Our target is the hydrogenase assembly chaperone HypC/HupF from Eggerthellaceae.

The target's sequence: MCLAIPARITEFKEGNIATVDILGVTRQISVDLTPQAMLDDYVLVHAGFAIEVVSQEDAQATLDLIDQIPELVDDME

The starting nanobody, numbered sequentially along its chain: QVQLQESGGGLVQPGGSLRLSCAASGDTSSIDGMGWYRQSPGKQRELVATINSKGDTFHVYSVKGRFTISRENAKNAWYLQMNSLKPEDTGVYYCHARYGPSSYSWGQGTQVTVSS

Backbone model:
Amino acid sequence: MCLAIPARITEFKEGNIATVDILGVTRQISVDLTPQAMLDDYVLVHAGFAIEVVSQEDAQATLDLIDQIPELVDDME
Amino acid sequence: QVQLQESGGGLVQPGGSLRLSCAASGDTSSIDGMGWYRQSPGKQRELVATINSKGDTFHVYSVKGRFTISRENAKNAWYLQMNSLKPEDTGVYYCHARYGPSSYSWGQGTQVTVSS
């Protein structure tokens, strides 16, 4: 099972890179696949890429599910 | 849908200036983000500048202080003012509009060439 993790975009950088916040941890990801992503958007992250822009409501619902079932995060590939 | 057309590209000497314009048509009231990308020969299309629905702007480091993105209040046009142009700014410049989380459009591109 693959699970994409919600992240909030806090900054853009050269080379189609974004800095994101995932549960308080800062990471850099590629936004090559989601050129519509903007500052403060929520994105689903898989394999170092933003793969989808989602609403804050949907991102929170996903985060709430992950909080209830932490083993789901460990199954991500 | 939203259609985009760039204008304002051309040939310019190093140190010169150009102003790119993007005109949007179609359902322009739904646009909630705009941007400019560029593609240099042999490279992928890369972000240059964006402006979000609140009017917050970002410019990539290589253009910060030289380029300025701006937009019309009606969200049917936006601009890239390019000053102090360098040869490495040469490329095809594309305007970009977002009108939903999965909905966006590209322009056709306008060539910018910075050369003596």

Every structure and binding effect we discuss comes from computation, and none from measurement.

## Mutant 1: His96Phe

A note on His96Phe, in the nanobody's CDR3: predicted binding goes up. Histidine lies against the target's Pro35 and Gln36. Phenylalanine keeps that seat and reaches Met38 too, and the larger, nonpolar ring plausibly suits proline and methionine. Elsewhere, the binder's Tyr37 settles against target Pro35, while its Glu46 comes near the like-charged target Glu14. This becomes the running best.

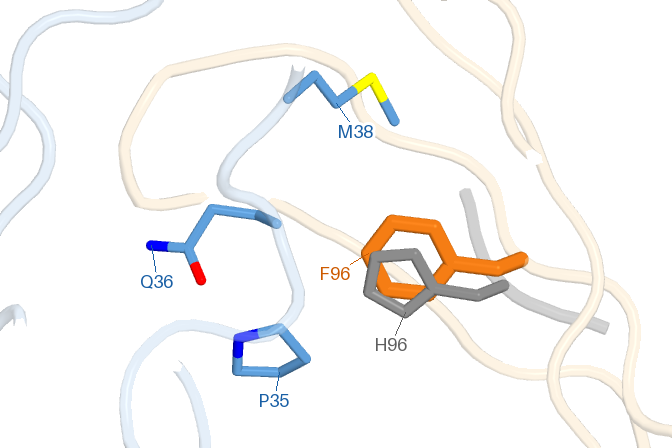
His96Phe beside the target's Pro35, Gln36 and Met38, with the old side chain gray, the new one orange and the target's residues blue. The close-ups each come from a single predicted structure, whose polar contacts are dashed; only those that persist from model to model count as bonds in the text.

## Mutant 2: Phe58Arg, Phe96His, Tyr104Asn

Carrying Phe58Arg, Phe96His and Tyr104Asn, the binder is predicted to be far weaker than the running best. It has no reliable placement, so we can read only the old contacts. In CDR2, Phe58 covers the target's Phe12 and Leu39, while in CDR3, Phe96 and Tyr104 share target Pro35 and Gln36. Making both patches more polar may cost too much, but we cannot single out a mutation.

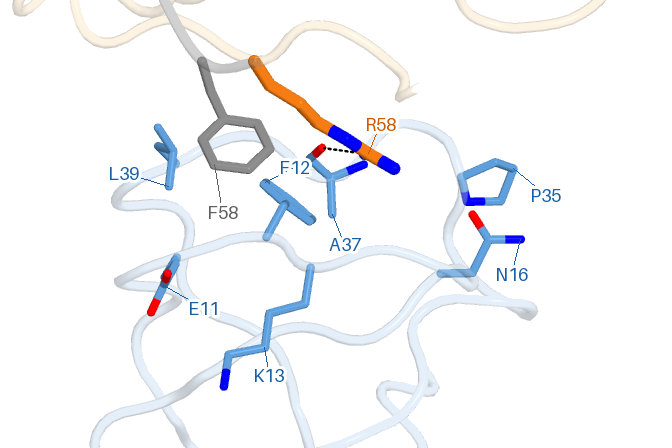
Phe58Arg, with target residues including Phe12, Lys13 and Leu39.

## Mutant 3: Arg98Trp, Pro101Asp

The Arg98Trp, Pro101Asp variant is expected to lose a great deal of affinity. Its position on the target becomes uncertain. In the running best, CDR3's Arg98 forms a salt bridge with target Asp41, rests against Gln36 and hydrogen-bonds to that residue's backbone. Tryptophan cannot supply the charge, and Asp101 puts an acid where proline meets the target's nonpolar Val53. Either could hurt.

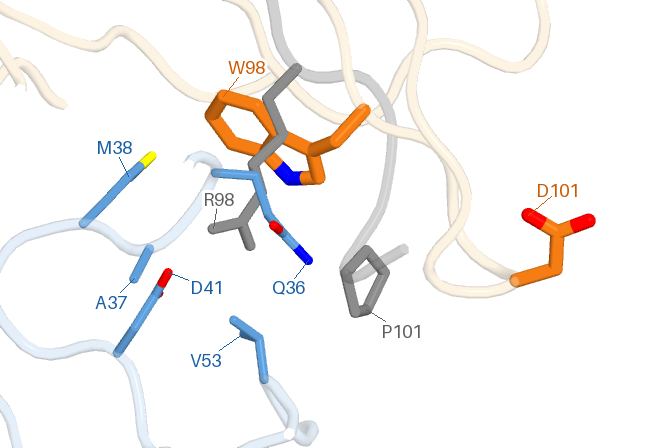
Arg98Trp and Pro101Asp, with the target's Gln36, Met38, Asp41 and Val53.

## Mutant 4: Asn52Ile

For Asn52Ile, in CDR2, computed binding goes down. Asparagine touches the target's Met38 and hydrogen-bonds to the backbone of its Leu39. Isoleucine still touches the methionine, but its hydrocarbon side chain cannot make the bond, which probably explains the loss. We keep Asn52.

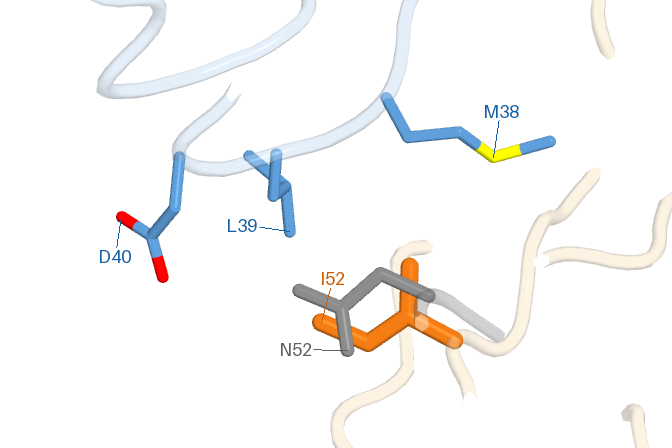
Asn52Ile beside the target's Met38, Leu39 and Asp40.

## Mutant 5: Phe96His, Tyr104His

With Phe96His and Tyr104His, the nanobody is probably a weaker binder than the running best, by prediction. Both histidines retain the target's Gln36 but let go of Pro35, and position 96 also loses target Met38. Over in CDR2, Asn52 and Phe58 both lose hold of target Leu39. In this setting the smaller rings seem to seat the binder less well, and we leave them behind.

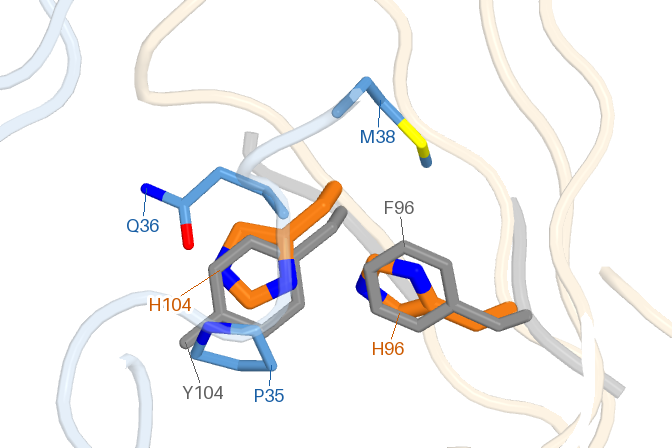
Phe96His and Tyr104His, with the target's Pro35, Gln36 and Met38.

## Mutant 6: Asn52Thr, Arg98Leu, Pro101Ser

We expect the Asn52Thr, Arg98Leu, Pro101Ser variant to lose affinity sharply. No dependable complex emerges. Leucine cannot reproduce arginine's salt bridge to target Asp41, threonine may not reach the target's Leu39 backbone as asparagine does, and serine offers target Val53 less nonpolar surface. Their separate costs are unknown.

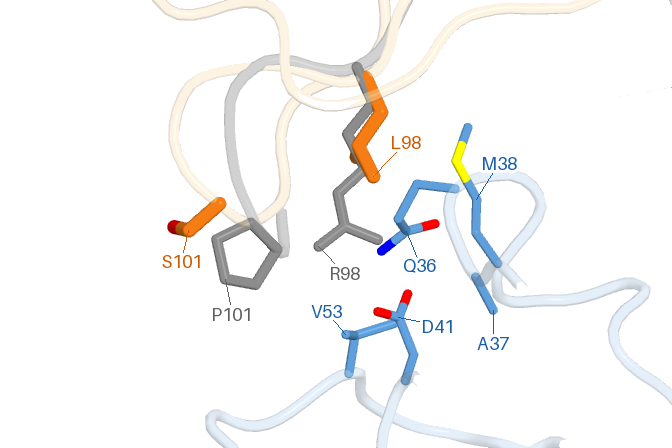
Arg98Leu and Pro101Ser laid onto the earlier design's pose, with the target's Gln36, Met38, Asp41 and Val53.

## Mutant 7: Gly33Leu, Asn52Gly, Arg98Thr

On Gly33Leu, Asn52Gly and Arg98Thr: predicted binding drops steeply. Again the placement is unresolved. Gly33, in CDR1, only grazes the target's Met38, and leucine adds bulk that may not fit. Meanwhile, the side chains that bond to target Leu39 and Asp41 are both gone, so we cannot judge the leucine itself.

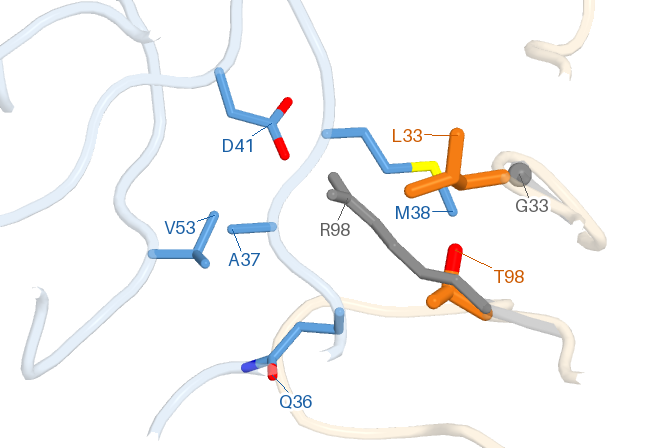
Arg98Thr and Gly33Leu superimposed on the earlier design's pose, with the target's Gln36, Met38, Asp41 and Val53.

## Mutant 8: Phe96Lys

Carrying Phe96Lys, the binder is modelled as much weaker than the running best. This mutation alone leaves it without a convincing position. A flat ring against the target's Pro35, Gln36 and Met38 gives way to a flexible, charged chain. None of those neighbors offers an opposite charge, so the likely problem is pulling lysine out of water with little in return.

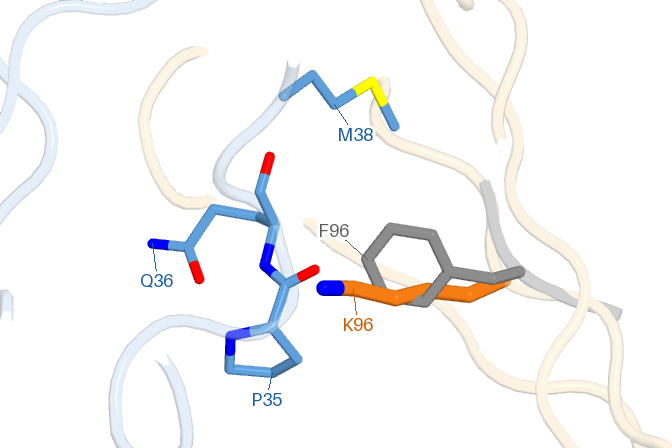
Phe96Lys placed on the earlier design's pose, beside the target's Pro35, Gln36 and Met38.

## Mutant 9: Phe58Met, Arg98Trp

The Phe58Met, Arg98Trp variant should, by computation, lose much of its affinity. We get no trustworthy arrangement of the two proteins. Methionine preserves a nonpolar side chain for the target's Phe12 and Leu39, whereas tryptophan forfeits the salt bridge to target Asp41. Suspicion falls on position 98, although this pair cannot prove it.

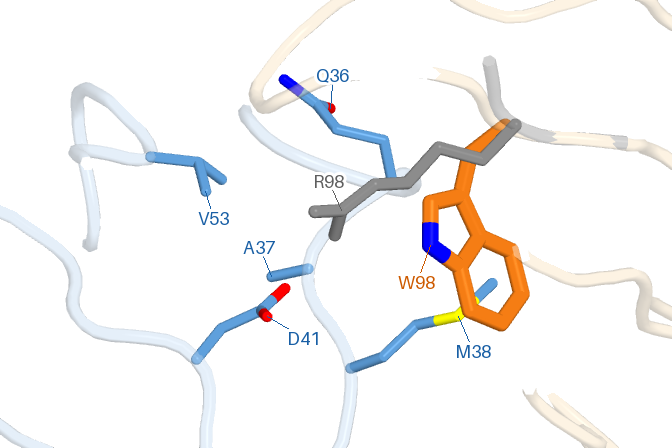
Arg98Trp laid onto the earlier design's pose, with the target's Gln36, Met38, Asp41 and Val53.

## Mutant 10: Arg98Asn

A note on Arg98Asn: predicted binding falls a long way. Here position 98 changes by itself, and that is enough to unsettle the whole complex. Asparagine can donate hydrogen bonds, but it is short and neutral. We infer that the site needs arginine's reach and charge to engage both the target's Gln36 backbone and its Asp41.

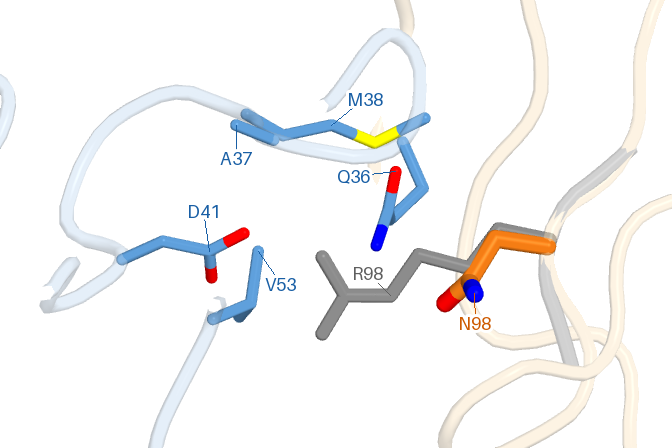
Arg98Asn superimposed on the earlier design's pose, with the target's Gln36, Met38, Asp41 and Val53.

## Mutant 11: Phe58Asn, Pro101Leu

Carrying Phe58Asn and Pro101Leu, the nanobody is predicted to be a stronger binder than the running best. Asn58 still lies against the target's Phe12 and Leu39, so an aromatic ring is not essential there. Leu101 keeps the hydrogen bond from its backbone to target Gln36, and extends the contact with target Val53 along to Val54 and Ser55. That wider coverage is an appealing explanation, though neither mutation is tested alone. Both enter the running best.

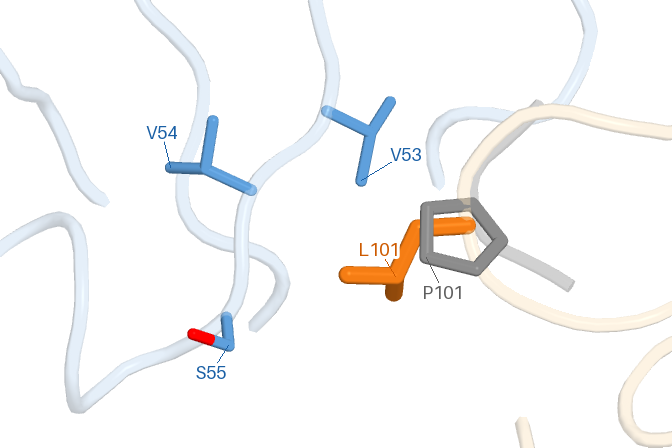
Pro101Leu beside the target's Val53, Val54 and Ser55.

## Mutant 12: Phe96Tyr, Arg98Gly

The Phe96Tyr, Arg98Gly variant is predicted to lose affinity heavily. It finds no well-defined seat. Glycine removes the whole side chain that spans the target's Gln36, Met38 and Asp41. Given what Arg98Asn does, that could suffice, and we learn little about whether tyrosine's hydroxyl is tolerated near target Pro35.

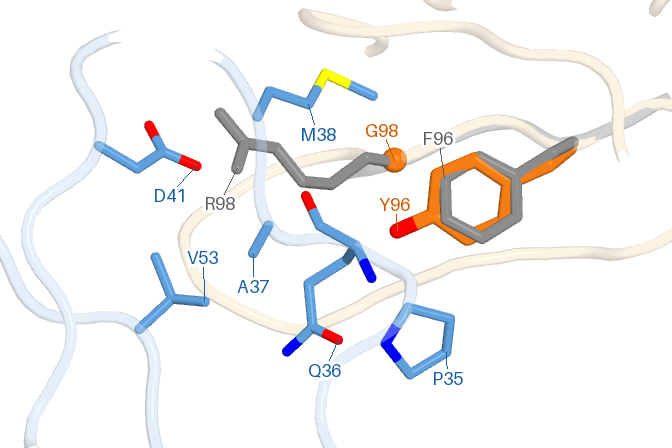
Phe96Tyr and Arg98Gly placed on the earlier design's pose, with the target's Pro35, Gln36, Met38 and Asp41.

## Mutant 13: Leu101Tyr, Tyr104Trp

For Leu101Tyr with Tyr104Trp, computed binding stays about where it is. Tyr101 covers the target's Val53 through Ser55, as leucine does, and preserves the bond to target Gln36. Trp104 meets the same target Pro35 and Gln36 as tyrosine. The extra bulk seems to fit without finding new partners, and the running best is unchanged.

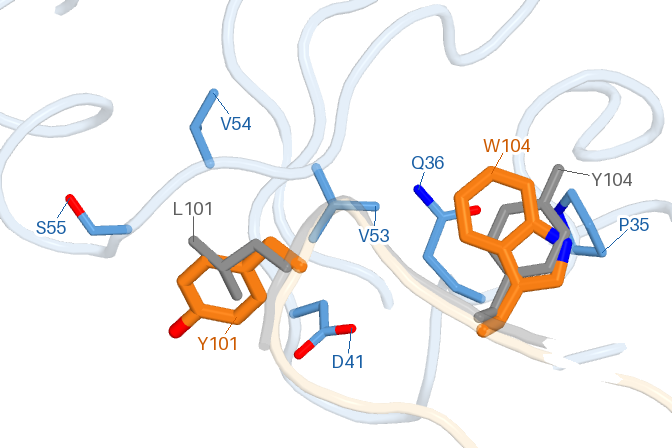
Leu101Tyr and Tyr104Trp, with target residues including Pro35, Gln36 and Val53 through Ser55.

## Mutant 14: Asp56Ser

With Asp56Ser, the predicted binder is hardly different from the running best. Asp56, in CDR2, sits near the target's Asp40, so we might expect relief from removing a like charge. But serine makes no lasting contact with the target, and the repulsion may be mild to begin with, perhaps screened by water. Asp56 stays.

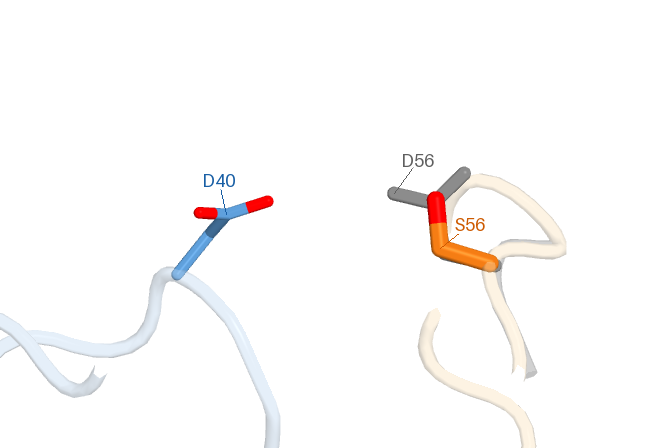
Asp56Ser near the target's Asp40.

## Mutant 15: Ser29Leu, Phe96His, Tyr104His

The Ser29Leu, Phe96His, Tyr104His variant is expected to gain affinity. Notice that the same histidine pair fares worse in mutant 5. Now, with Leu29, Asn58 and Leu101 present, both rings hold the target's Pro35 as well as Gln36. The binder's Thr50 gains contact with target Phe12, its Asn58 hydrogen-bonds to that residue's backbone, and its Val60 reaches target Lys13.

There are losses too: binder positions 96 and 52 leave target Met38, and binder Tyr37 no longer rests against target Pro35. Position 29, in CDR1, has no persistent target contact before or after, so contacts reveal no role for it. A small shift in seating may explain the gain, but no single mutation can take the credit. All three go into the running best.

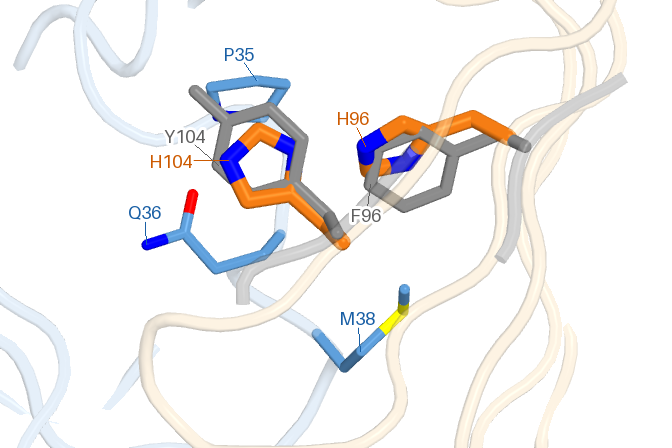
Phe96His and Tyr104His, with the target's Pro35, Gln36 and Met38.

## Mutant 16: Thr57Arg, Arg98His

On Thr57Arg and Arg98His: modelled binding goes far down. The binder can no longer be placed with any certainty. Thr57, in CDR2, only brushes the target's Leu39, and an arginine there evidently does not make up for the one removed from CDR3. His98, shorter and mostly neutral, is probably a poor partner for target Asp41, though Arg57 may add its own cost.

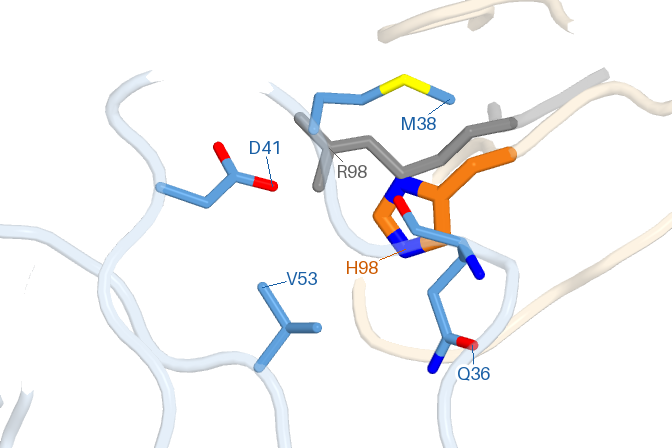
Arg98His laid onto the earlier design's pose, with the target's Gln36, Met38, Asp41 and Val53.

## Mutant 17: Gly33Ala, Leu101Val, Ser102Trp

Carrying Gly33Ala, Leu101Val and Ser102Trp, the binder is predicted to be far weaker than the running best. Its orientation is left in doubt. Valine shortens the side chain covering the target's Val53 through Ser55. The other mutations enlarge residues that just skim the target, Gly33 at Met38 and CDR3's Ser102 at Gln36. Crowding or altered loop shape is possible, but the old contacts cannot tell us the cause.

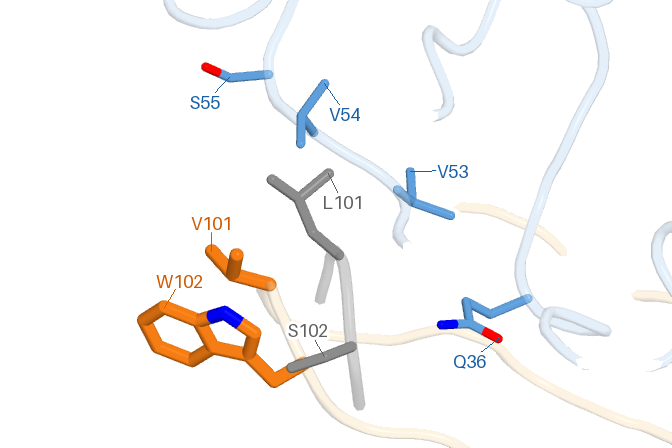
Leu101Val and Ser102Trp superimposed on the earlier design's pose, with the target's Gln36, Val53, Val54 and Ser55.

## The resulting design

The best design overall is mutant 15: QVQLQESGGGLVQPGGSLRLSCAASGDTLSIDGMGWYRQSPGKQRELVATINSKGDTNHVYSVKGRFTISRENAKNAWYLQMNSLKPEDTGVYYCHARYGLSSHSWGQGTQVTVSS

It carries Ser29Leu, Phe58Asn, Pro101Leu and Tyr104His, with position 96 back at its original histidine. Its interface is modelled with confidence, and its predicted binding is far better than the starting nanobody's.

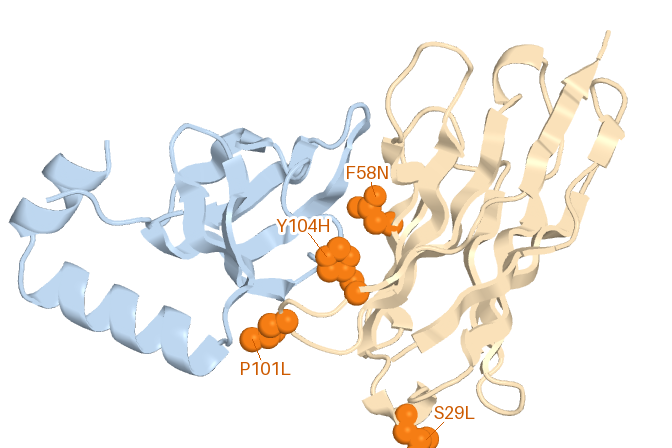
The whole final complex, with the target pale blue, the binder pale orange and the side chains that differ from the start as orange spheres.

So what does this target want? Above all, the predictions favor arginine at binder position 98, bridging to target Asp41 and bonding to the Gln36 backbone. They favor rings at binder positions 96 and 104 over the target's Pro35 and Gln36, with the better ring depending on the rest of the binder. At 101, they favor a sizeable side chain along target Val53 through Ser55, such as leucine, or tyrosine when paired with Trp104.

In CDR2, the predictions favor Asn52 for its bond to the target's Leu39 backbone, and accommodate Asn58 against target Phe12 and Leu39. In the final model, binder Lys54 also pairs with target Asp40. The framework contributes through contacts that no mutation tests: Arg45 and Leu47 bond to target Asn16, Tyr61 and Ser62 bond to target Glu14, and Tyr37 and Trp106 engage target Pro35.

On the binder, the predictions argue against replacing Arg98, putting lysine at 96, or trading Asn52's hydrogen bond for nonpolar bulk. They also counsel caution about enlarging Gly33 or Ser102, although those changes are only ever seen alongside others.